# Walking Along a Binder for a DUF493 Domain-Containing Protein

The target is a DUF493 domain-containing protein from the FCB group of bacteria.

Target sequence: MQLDPNSTKDFFMIEGPSEIEYPCLWNFKIIGREEEHMRRAIAKIVGNSDYTLTFSNQSRHGKYRSLNLDMVVLDESHRLNIYEALRHHRSIQIVL

Starting binder design: DDLIELLDFAVEEAAKDEENKAVYRKAVREVRDGTFRGPSPAMRKSGHEGLNALIVEAWEKLKAQ

Predicted starting complex, target first:
Amino acid sequence: MQLDPNSTKDFFMIEGPSEIEYPCLWNFKIIGREEEHMRRAIAKIVGNSDYTLTFSNQSRHGKYRSLNLDMVVLDESHRLNIYEALRHHRSIQIVL
Amino acid sequence: DDLIELLDFAVEEAAKDEENKAVYRKAVREVRDGTFRGPSPAMRKSGHEGLNALIVEAWEKLKAQ
């Protein structure tokens, strides 16, 4: 017995705005090899905007570490621009 | 081996609950062992598309070696 076979798709119109309301505080979790290199890269990418950058964790054998970047994102384009700049920087392996 | 440490770390950093962690830990083990067959139904249900994409990308890189 199907719960809601045909009417579920019509309900997307009753959802509020996108699940993200801007401006908002956003957390990027950033993984890389060298913390000081990562911190410099992040500072360059974010610039003089207010942000917090805190150490989070280290991988099992210490080859990788993660930082939490918390910053206000103004709209979706701003968030995606920061995300794309971070993930393409050579000092950053992964942005979650 | 460096790639596997990165994947394991990313799973621990991204997954919020133990059930999702178990799903992703298994996926990473399968990538290492060469038995991975693409995202499982459980991985798709989790909704963590970024982590799913990362694991698939790593799998493809390891196959190319």
């Amino acid at each position: 017995m199907q719960l809601d076979p045909n009417s579920t798709k019509d309900f997307f119109m009753i959802e509020g705005p996108s699940e993200i309301e801007y401006p908002c505080l956003w957390n990027f979790k950033i993984i890389g090899r060298e913390e000081e290199h990562m911190r410099r890269a992040i500072a360059k990418i974010v610039g003089n905007s207010d942000y917090t950058l805190t150490f989070s964790n280290q991988s099992r054998h210490g080859k990788y570490r993660s930082l939490n970047l918390d910053m206000v994102v103004l709209d979706e384009s701003h968030r995606l621009n920061i995300y794309e700049a971070l993930r393409h920087h050579r000092s950053i392996q992964i942005v979650l | 081996d460096d790639l596997i440490e990165l994947l394991d770390f990313a799973v621990e950093e991204a997954a919020k609950d133990e059930e999702n962690k178990a799903v992703y830990r298994k996926a990473v083990r399968e990538v290492r062992d060469g038995t991975f067959r693409g995202p499982s139904p459980a991985m798709r249900k989790s909704g963590h598309e970024g982590l799913n994409a990362l694991i698939v990308e790593a799998w493809e890189k390891l196959k190319a070696q």

Everything said here about structure, contacts and binding comes from computational prediction; none of it has been measured in a laboratory.

## Position 9 and the Outer Side of Helix 4

Step 1 makes E49D on helix 4 of the binder, using the starting design as the template. The edit leaves predicted affinity about where it was, so the template stays as it is. Neither Glu49 nor Asp49 has a steady contact with the target. The two side chains carry the same negative charge and differ only by one carbon in length, so a small effect is probably what to expect from a position that sits away from the interface.

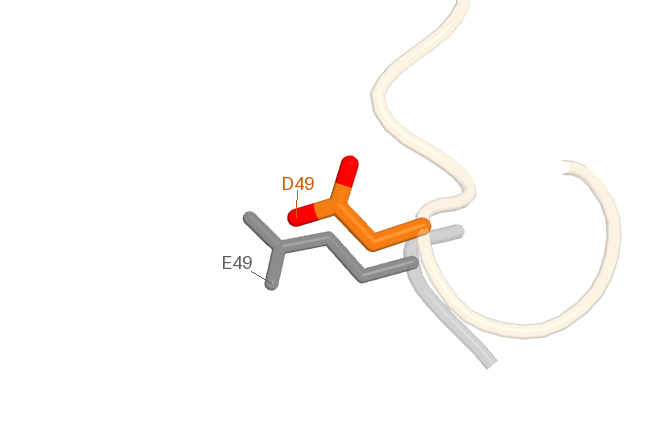
E49D, with the old side chain in gray and the new one in orange; target residues would be blue, but none is close enough to be drawn. The close-ups each come from a single predicted structure, whose polar contacts are dashed; the discussion ignores those that don't recur across predictions.

Step 2 combines four edits: D2E, F9I and A14N on helix 1, and A42S on helix 3. Together they are predicted to diminish binding by a large margin, and the template is kept. Before the edits, the binder's Asp2 pairs with the target's Lys63 in a salt bridge and its backbone hydrogen-bonds to the target's Tyr64. Phe9 lies against a broad patch of the target, from Ile31 through Asn57, Gln58 and Ser59 to Tyr64, Arg65 and Ser66. Ala14 rests on the target's Leu96, while Ala42 has no steady contact. The new complex is not predicted reliably enough to read contacts from it. One plausible cost is the polar Asn14 replacing a small nonpolar side chain beside Leu96, but the four edits cannot be separated.

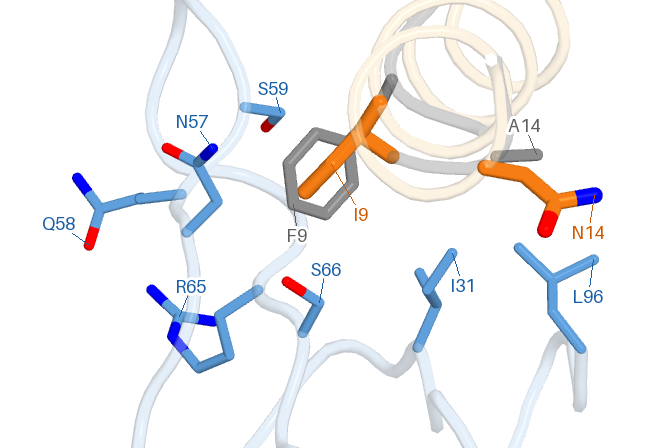
F9I and A14N, shown with target residues Ile31, Asn57, Gln58, Ser59, Arg65, Ser66 and Leu96.

Step 3 returns to position 9 with a single edit, F9L. The variant is superior by the score and becomes the new template. Leu9 keeps nearly all of the contacts that Phe9 had on the target: Ile31, Asn57, Gln58, Ser59, Tyr64 and Arg65. Only the one with Ser66 goes. Leu is still a sizable nonpolar side chain, which probably explains why so much of the patch remains covered. The contacts do not show why the prediction improves rather than merely holding steady.

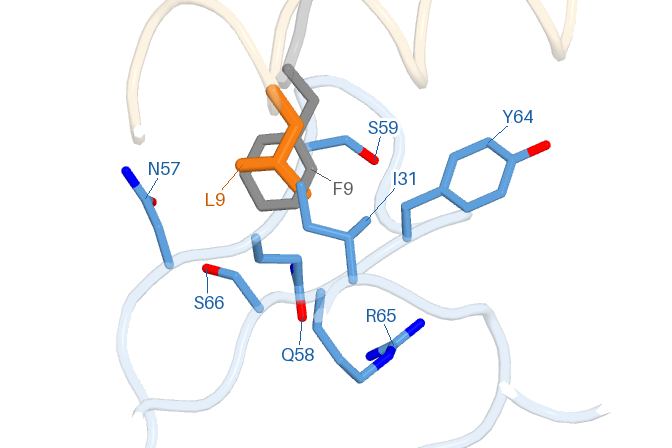
F9L against target residues Ile31, Asn57, Gln58, Ser59, Tyr64, Arg65 and Ser66.

Step 4 puts a larger nonpolar side chain on helix 4 with A53L. Predicted affinity hardly moves, and the template carries on unchanged. Neither Ala53 nor Leu53 makes a steady contact with the target here. Elsewhere, the binder's Asp2 loses a salt bridge with the target's Arg33. The extra bulk apparently finds nothing on the target to press against in this context.

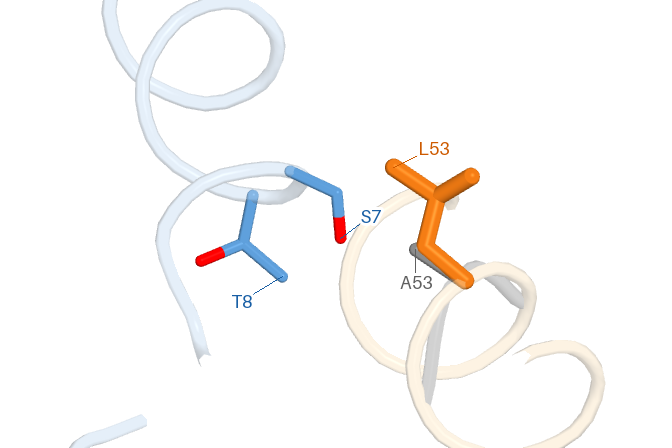
A53L, with the old binder laid onto the new pose, near target residues Ser7 and Thr8.

## Where Helix 1 and Helix 4 Meet the Target

Step 5 brings four edits: L9F on helix 1, and G50A, L54P and K63R on helix 4. The group is predicted to bind better than the template and replaces it, so Phe9 is back. Phe9 regains the contact with the target's Ser66 and keeps the others that Leu9 had. Ala50 now touches the target's Leu96, where Gly50 had no steady contact. Pro54 rests on the target's Ile94, just as Leu54 did, and the binder's own residue 63 stays clear of the target as either Lys or Arg. Along helix 1, Glu5 gains a salt bridge with the target's Lys63, Ala10 reaches Ile94, and Glu13 reaches Ile31. The added methyl group of Ala50 may help beside Leu96, but no variant isolates it, so the credit belongs to the group.

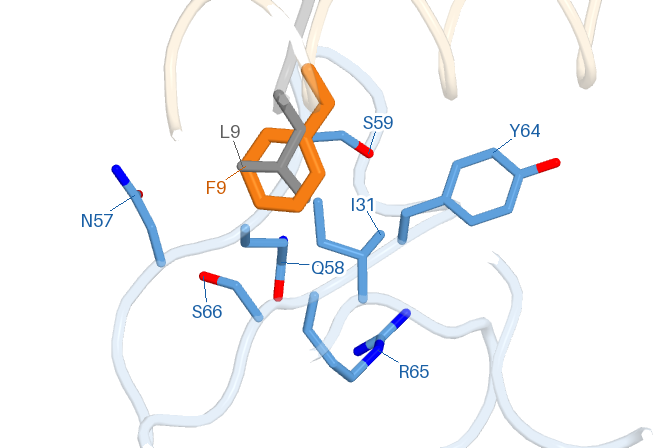
L9F with target residues Ile31, Asn57, Gln58, Ser59, Tyr64, Arg65 and Ser66.

Step 6 repeats E49D, this time in the new template. Once more the computed ranking is about the same, and the edit is not carried forward. Residue 49 still has no steady target contact in either form. The swap keeps the charge and appears to matter as little in this background as it did in the first.

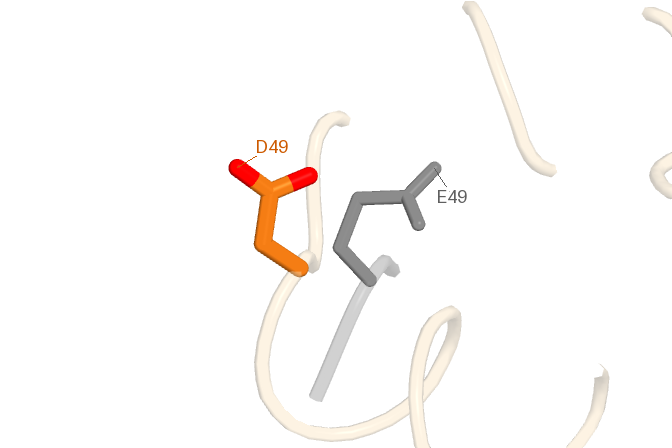
E49D in the newer background, with no target residue close enough to be drawn.

Step 7 moves to helix 2 with N20L. The edit is predicted to boost binding, and the variant becomes the template. Yet neither Asn20 nor Leu20 has a steady contact with the target, and Glu5 even loses its salt bridge with the target's Lys63. The target contacts therefore do not explain the gain. An effect within the binder itself is possible, but nothing here shows one.

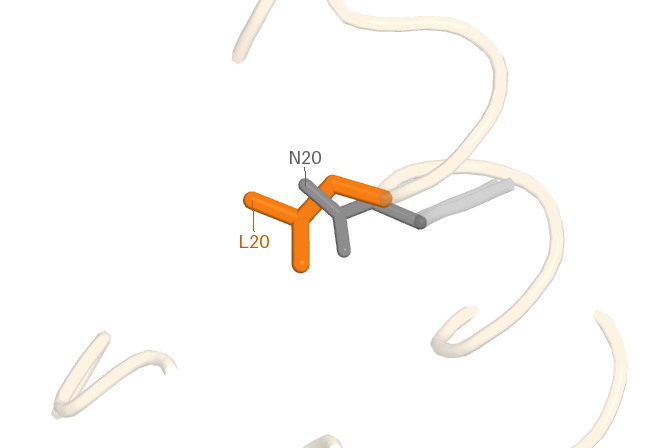
N20L on helix 2, with no target residue close enough to be drawn.

Step 8 enlarges a contact residue on helix 1 with L6F. The variant is inferior by the score, and the template keeps Leu6. Leu6 lies against the target's Tyr64, Gln93 and Ile94. Phe6 holds all three and adds Ile31, so the residue itself loses nothing. Its neighbors do: Glu5 no longer rests on Tyr64, and Ala10 comes away from Ile94. A likely reading is that the bulkier aromatic ring takes up room that the surrounding side chains were using.

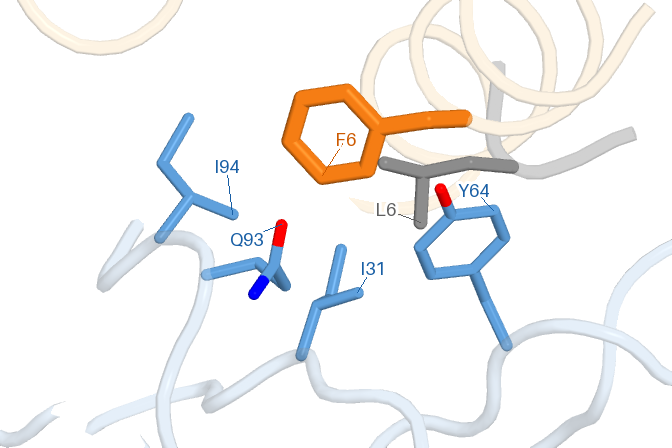
L6F beside target residues Ile31, Tyr64, Gln93 and Ile94.

Step 9 pairs two helix 4 edits already seen singly, E49D and A53L. Together they are predicted to bind worse, and neither is kept. Asp49, like Glu49, makes no steady contact. Leu53 now grazes the target's Arg87, which Ala53 did not reach, but the touch is slight. Each edit alone left the ranking about level, though A53L was tried in an older template. The contacts do not say why the pair does worse here.

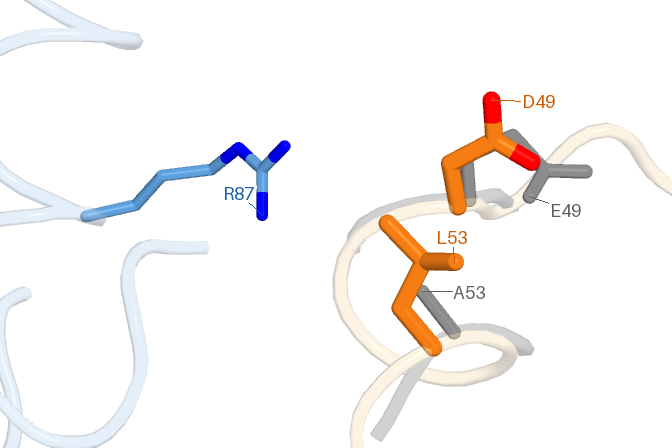
A53L and E49D near target residue Arg87.

## Glu5 and the Edge of Helix 4

Step 10 makes the single edit E5I on helix 1. The model predicts far worse binding, and the template retains Glu5. In the template, the side chain of Glu5 hydrogen-bonds to the target's Ser59 and His61 and to the backbone of His61, Gly62 and Lys63. It also lies against Ser59, His61, Lys63 and Tyr64. The Ile5 complex is too uncertain for its contacts to be read. Ile has no charge and no side-chain group that can hydrogen-bond, so it is probably a poor match for such a polar stretch of loop.

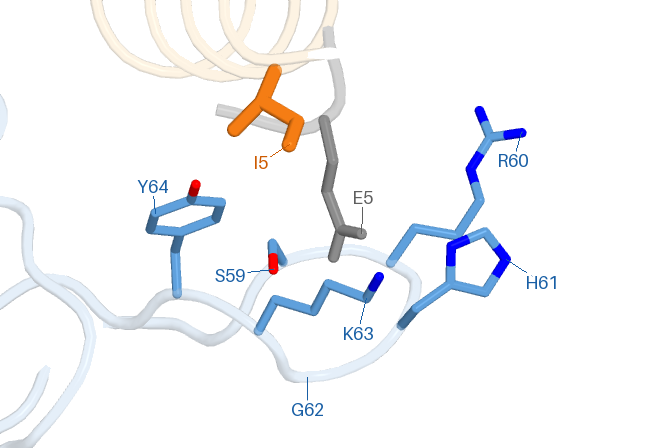
E5I, with the variant laid onto the earlier design's pose, near target residues Ser59, Arg60, His61, Gly62, Lys63 and Tyr64.

Step 11 joins A15V, in a loop just after Ala14, with A53L on helix 4. Predicted affinity increases by a large margin, and both edits enter the template. Val15, like Ala15, has no steady target contact. Leu53 now settles against the target's Arg87, and Glu57 of the binder gains a salt bridge with that same Arg87. The opposite charges of Glu57 and Arg87 offer a plausible source of some of the gain. How the two edits share it is unknown, since A15V is never tested alone and A53L alone changed little in an earlier template.

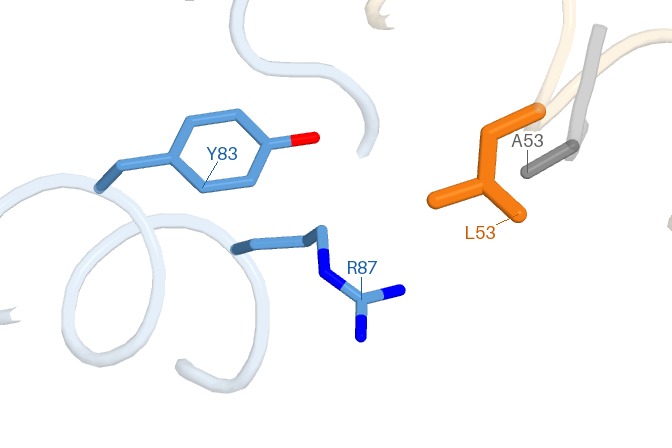
A53L with target residues Tyr83 and Arg87.

Step 12 places two larger nonpolar side chains on helix 1, E5L and A10L. The pair is predicted to diminish binding severely, and the template stands. Glu5 had its hydrogen bonds to Ser59 and to the backbone of His61 and Lys63, plus a salt bridge with the target's Lys63. Leu5 keeps only a packing contact with Lys63. Leu10 gains ground, touching Ile31 and Leu96 as well as the Ile94 that Ala10 already met. Elsewhere, Leu6 loses Ile94, and both Leu53 and Glu57 lose Arg87. As with Ile5, a nonpolar side chain among polar loop groups is a likely cost, though A10L may contribute too.

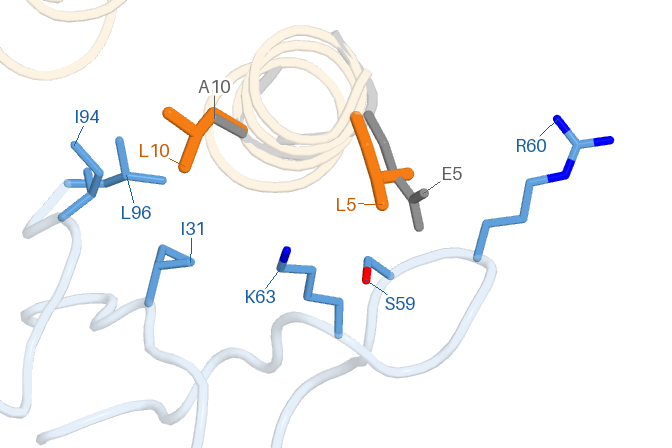
E5L and A10L, with the old binder laid onto the new pose, near target residues Ile31, Ser59, Arg60, Lys63, Ile94 and Leu96.

## Along Helix 1 and Back to Arg87

Step 13 changes both contact helices and the start of the chain: D1I, E13P, A50G and P54T. The combination is predicted to bind far worse, and none of it is carried forward. In the template, Asp1 only brushes the target's Lys63. Glu13 forms a salt bridge with the target's Lys29 and hydrogen-bonds to Asn57 and Ser66. Ala50 touches Leu96 and Pro54 touches Ile94. No dependable pose emerges for the variant. Losing the negative charge opposite Lys29 is a reasonable suspect, but four edits arrive at once and no single one can be blamed.

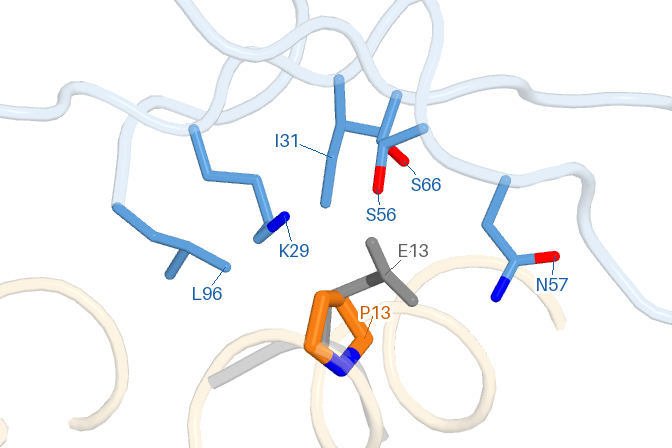
E13P, with the variant laid onto the earlier design's pose, near target residues Lys29, Ile31, Ser56, Asn57, Ser66 and Leu96.

Step 14 trims position 9 with F9V. Computed binding falls steeply, and Phe9 stays in the template. Of the seven target residues that Phe9 touches, Val9 keeps only Ile31 and Ser59. Glu13 picks up a hydrogen bond to Ser56, but Ala10 loses Ile94, and Leu53 and Glu57 both lose Arg87. Val is nonpolar like Leu and Phe but smaller, so it is probably too short to cover this patch.

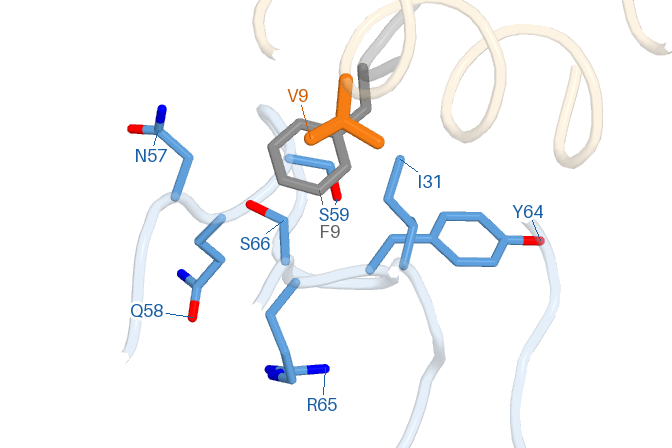
F9V with target residues Ile31, Asn57, Gln58, Ser59, Tyr64, Arg65 and Ser66.

Step 15 introduces two Tyr residues, L7Y on helix 1 and L53Y on helix 4. The pair is far inferior by the score, so both Leu residues remain. On contacts alone this is surprising. Tyr7 rests on the target's Ile94, which Leu7 only grazes. Tyr53 keeps Arg87, adds a hydrogen bond to it and also reaches the target's Phe12. The listed contacts do not account for the drop, and the edits are not separated.

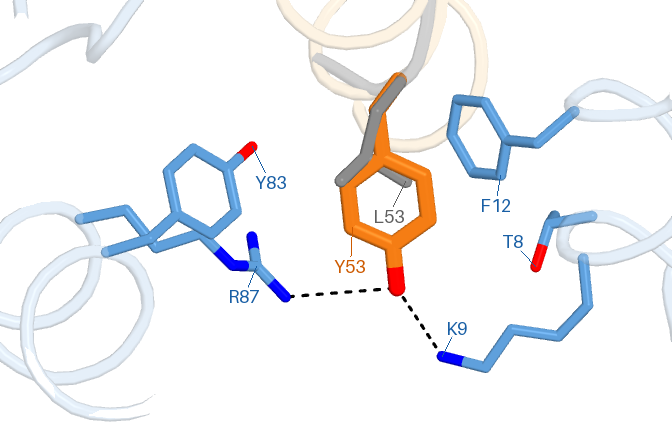
L53Y, with the old binder laid onto the new pose, near target residues Thr8, Lys9, Phe12, Tyr83 and Arg87.

Step 16 alters four contact residues of helix 1 at once: D2N, E5P, F9R and E13A. Predicted affinity decreases sharply, and the template is untouched. Three of these edits remove a negative charge, taking away the partners of the target's Lys63 and Lys29. The fourth puts a positive charge where Phe9 sat, beside the target's Arg65. The resulting complex cannot be modelled with any confidence. The loss of charge pairing probably hurts, but the share of each edit is unknown.

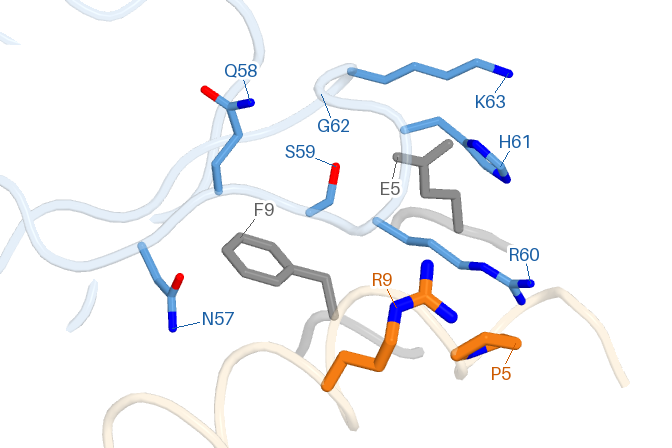
F9R and E5P, with the variant laid onto the earlier design's pose, near target residues Asn57, Gln58, Ser59, Arg60, His61, Gly62 and Lys63.

Step 17 reverses the charge at one position with E5K. The variant ranks about level with the template, which is kept. This is not what the contacts suggest: Glu5's hydrogen bonds and its salt bridge with the target's Lys63 all disappear, and Lys5 makes only glancing contact with His61 and Tyr64. Lys is at least polar, unlike Ile or Leu, which may be why it is tolerated in this loop region. Why the lost bonds cost so little remains unexplained.

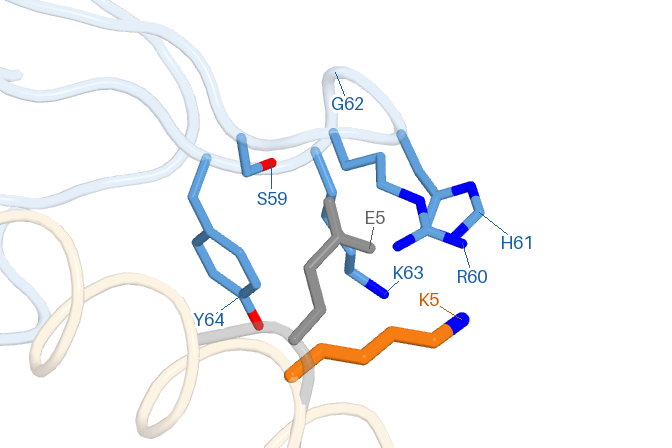
E5K with target residues Ser59, Arg60, His61, Gly62, Lys63 and Tyr64.

The template left standing is the variant from step 11, and it is the best design overall. It is predicted to bind far better than the starting design, and its modelled interface is confident. It differs from the start by A15V, N20L, G50A, A53L, L54P and K63R.

Final binder design: DDLIELLDFAVEEAVKDEELKAVYRKAVREVRDGTFRGPSPAMRKSGHEALNLPIVEAWEKLRAQ

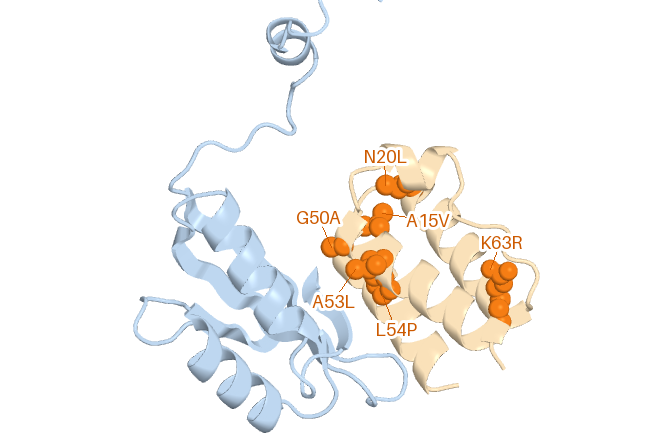
The whole final complex, with the target in pale blue, the binder in pale orange, and the side chains that differ from the start as orange spheres.

## What This Target Wants from a Binder

The predictions favor a helix 1 that offers both nonpolar and negatively charged side chains. Position 9 wants a large nonpolar one: Phe and Leu both do well, while Val alone is far worse, and Ile and Arg appear only in groups that fail. Position 6 favors Leu over the bulkier Phe. Position 5 should stay polar. Glu makes the most contacts and Lys ranks level with it, but Ile is heavily penalized, as is Leu alongside A10L.

Asp2 and Glu13 supply negative charge opposite the target's Lys63 and Lys29. Keeping them is the cautious choice, although their replacements were tested only in groups. The same doubt covers the small Ala14 and Ala50 beside Leu96, and Pro54 beside Ile94.

On helix 4, Leu53 and Glu57 together engage Arg87 in the best design. Leu53's value seems to depend on its surroundings, and Tyr there, tried along with L7Y, fares badly. Finally, a residue need not touch the target to matter: N20L improves the prediction with no contact of its own, whereas E49D alone changes almost nothing.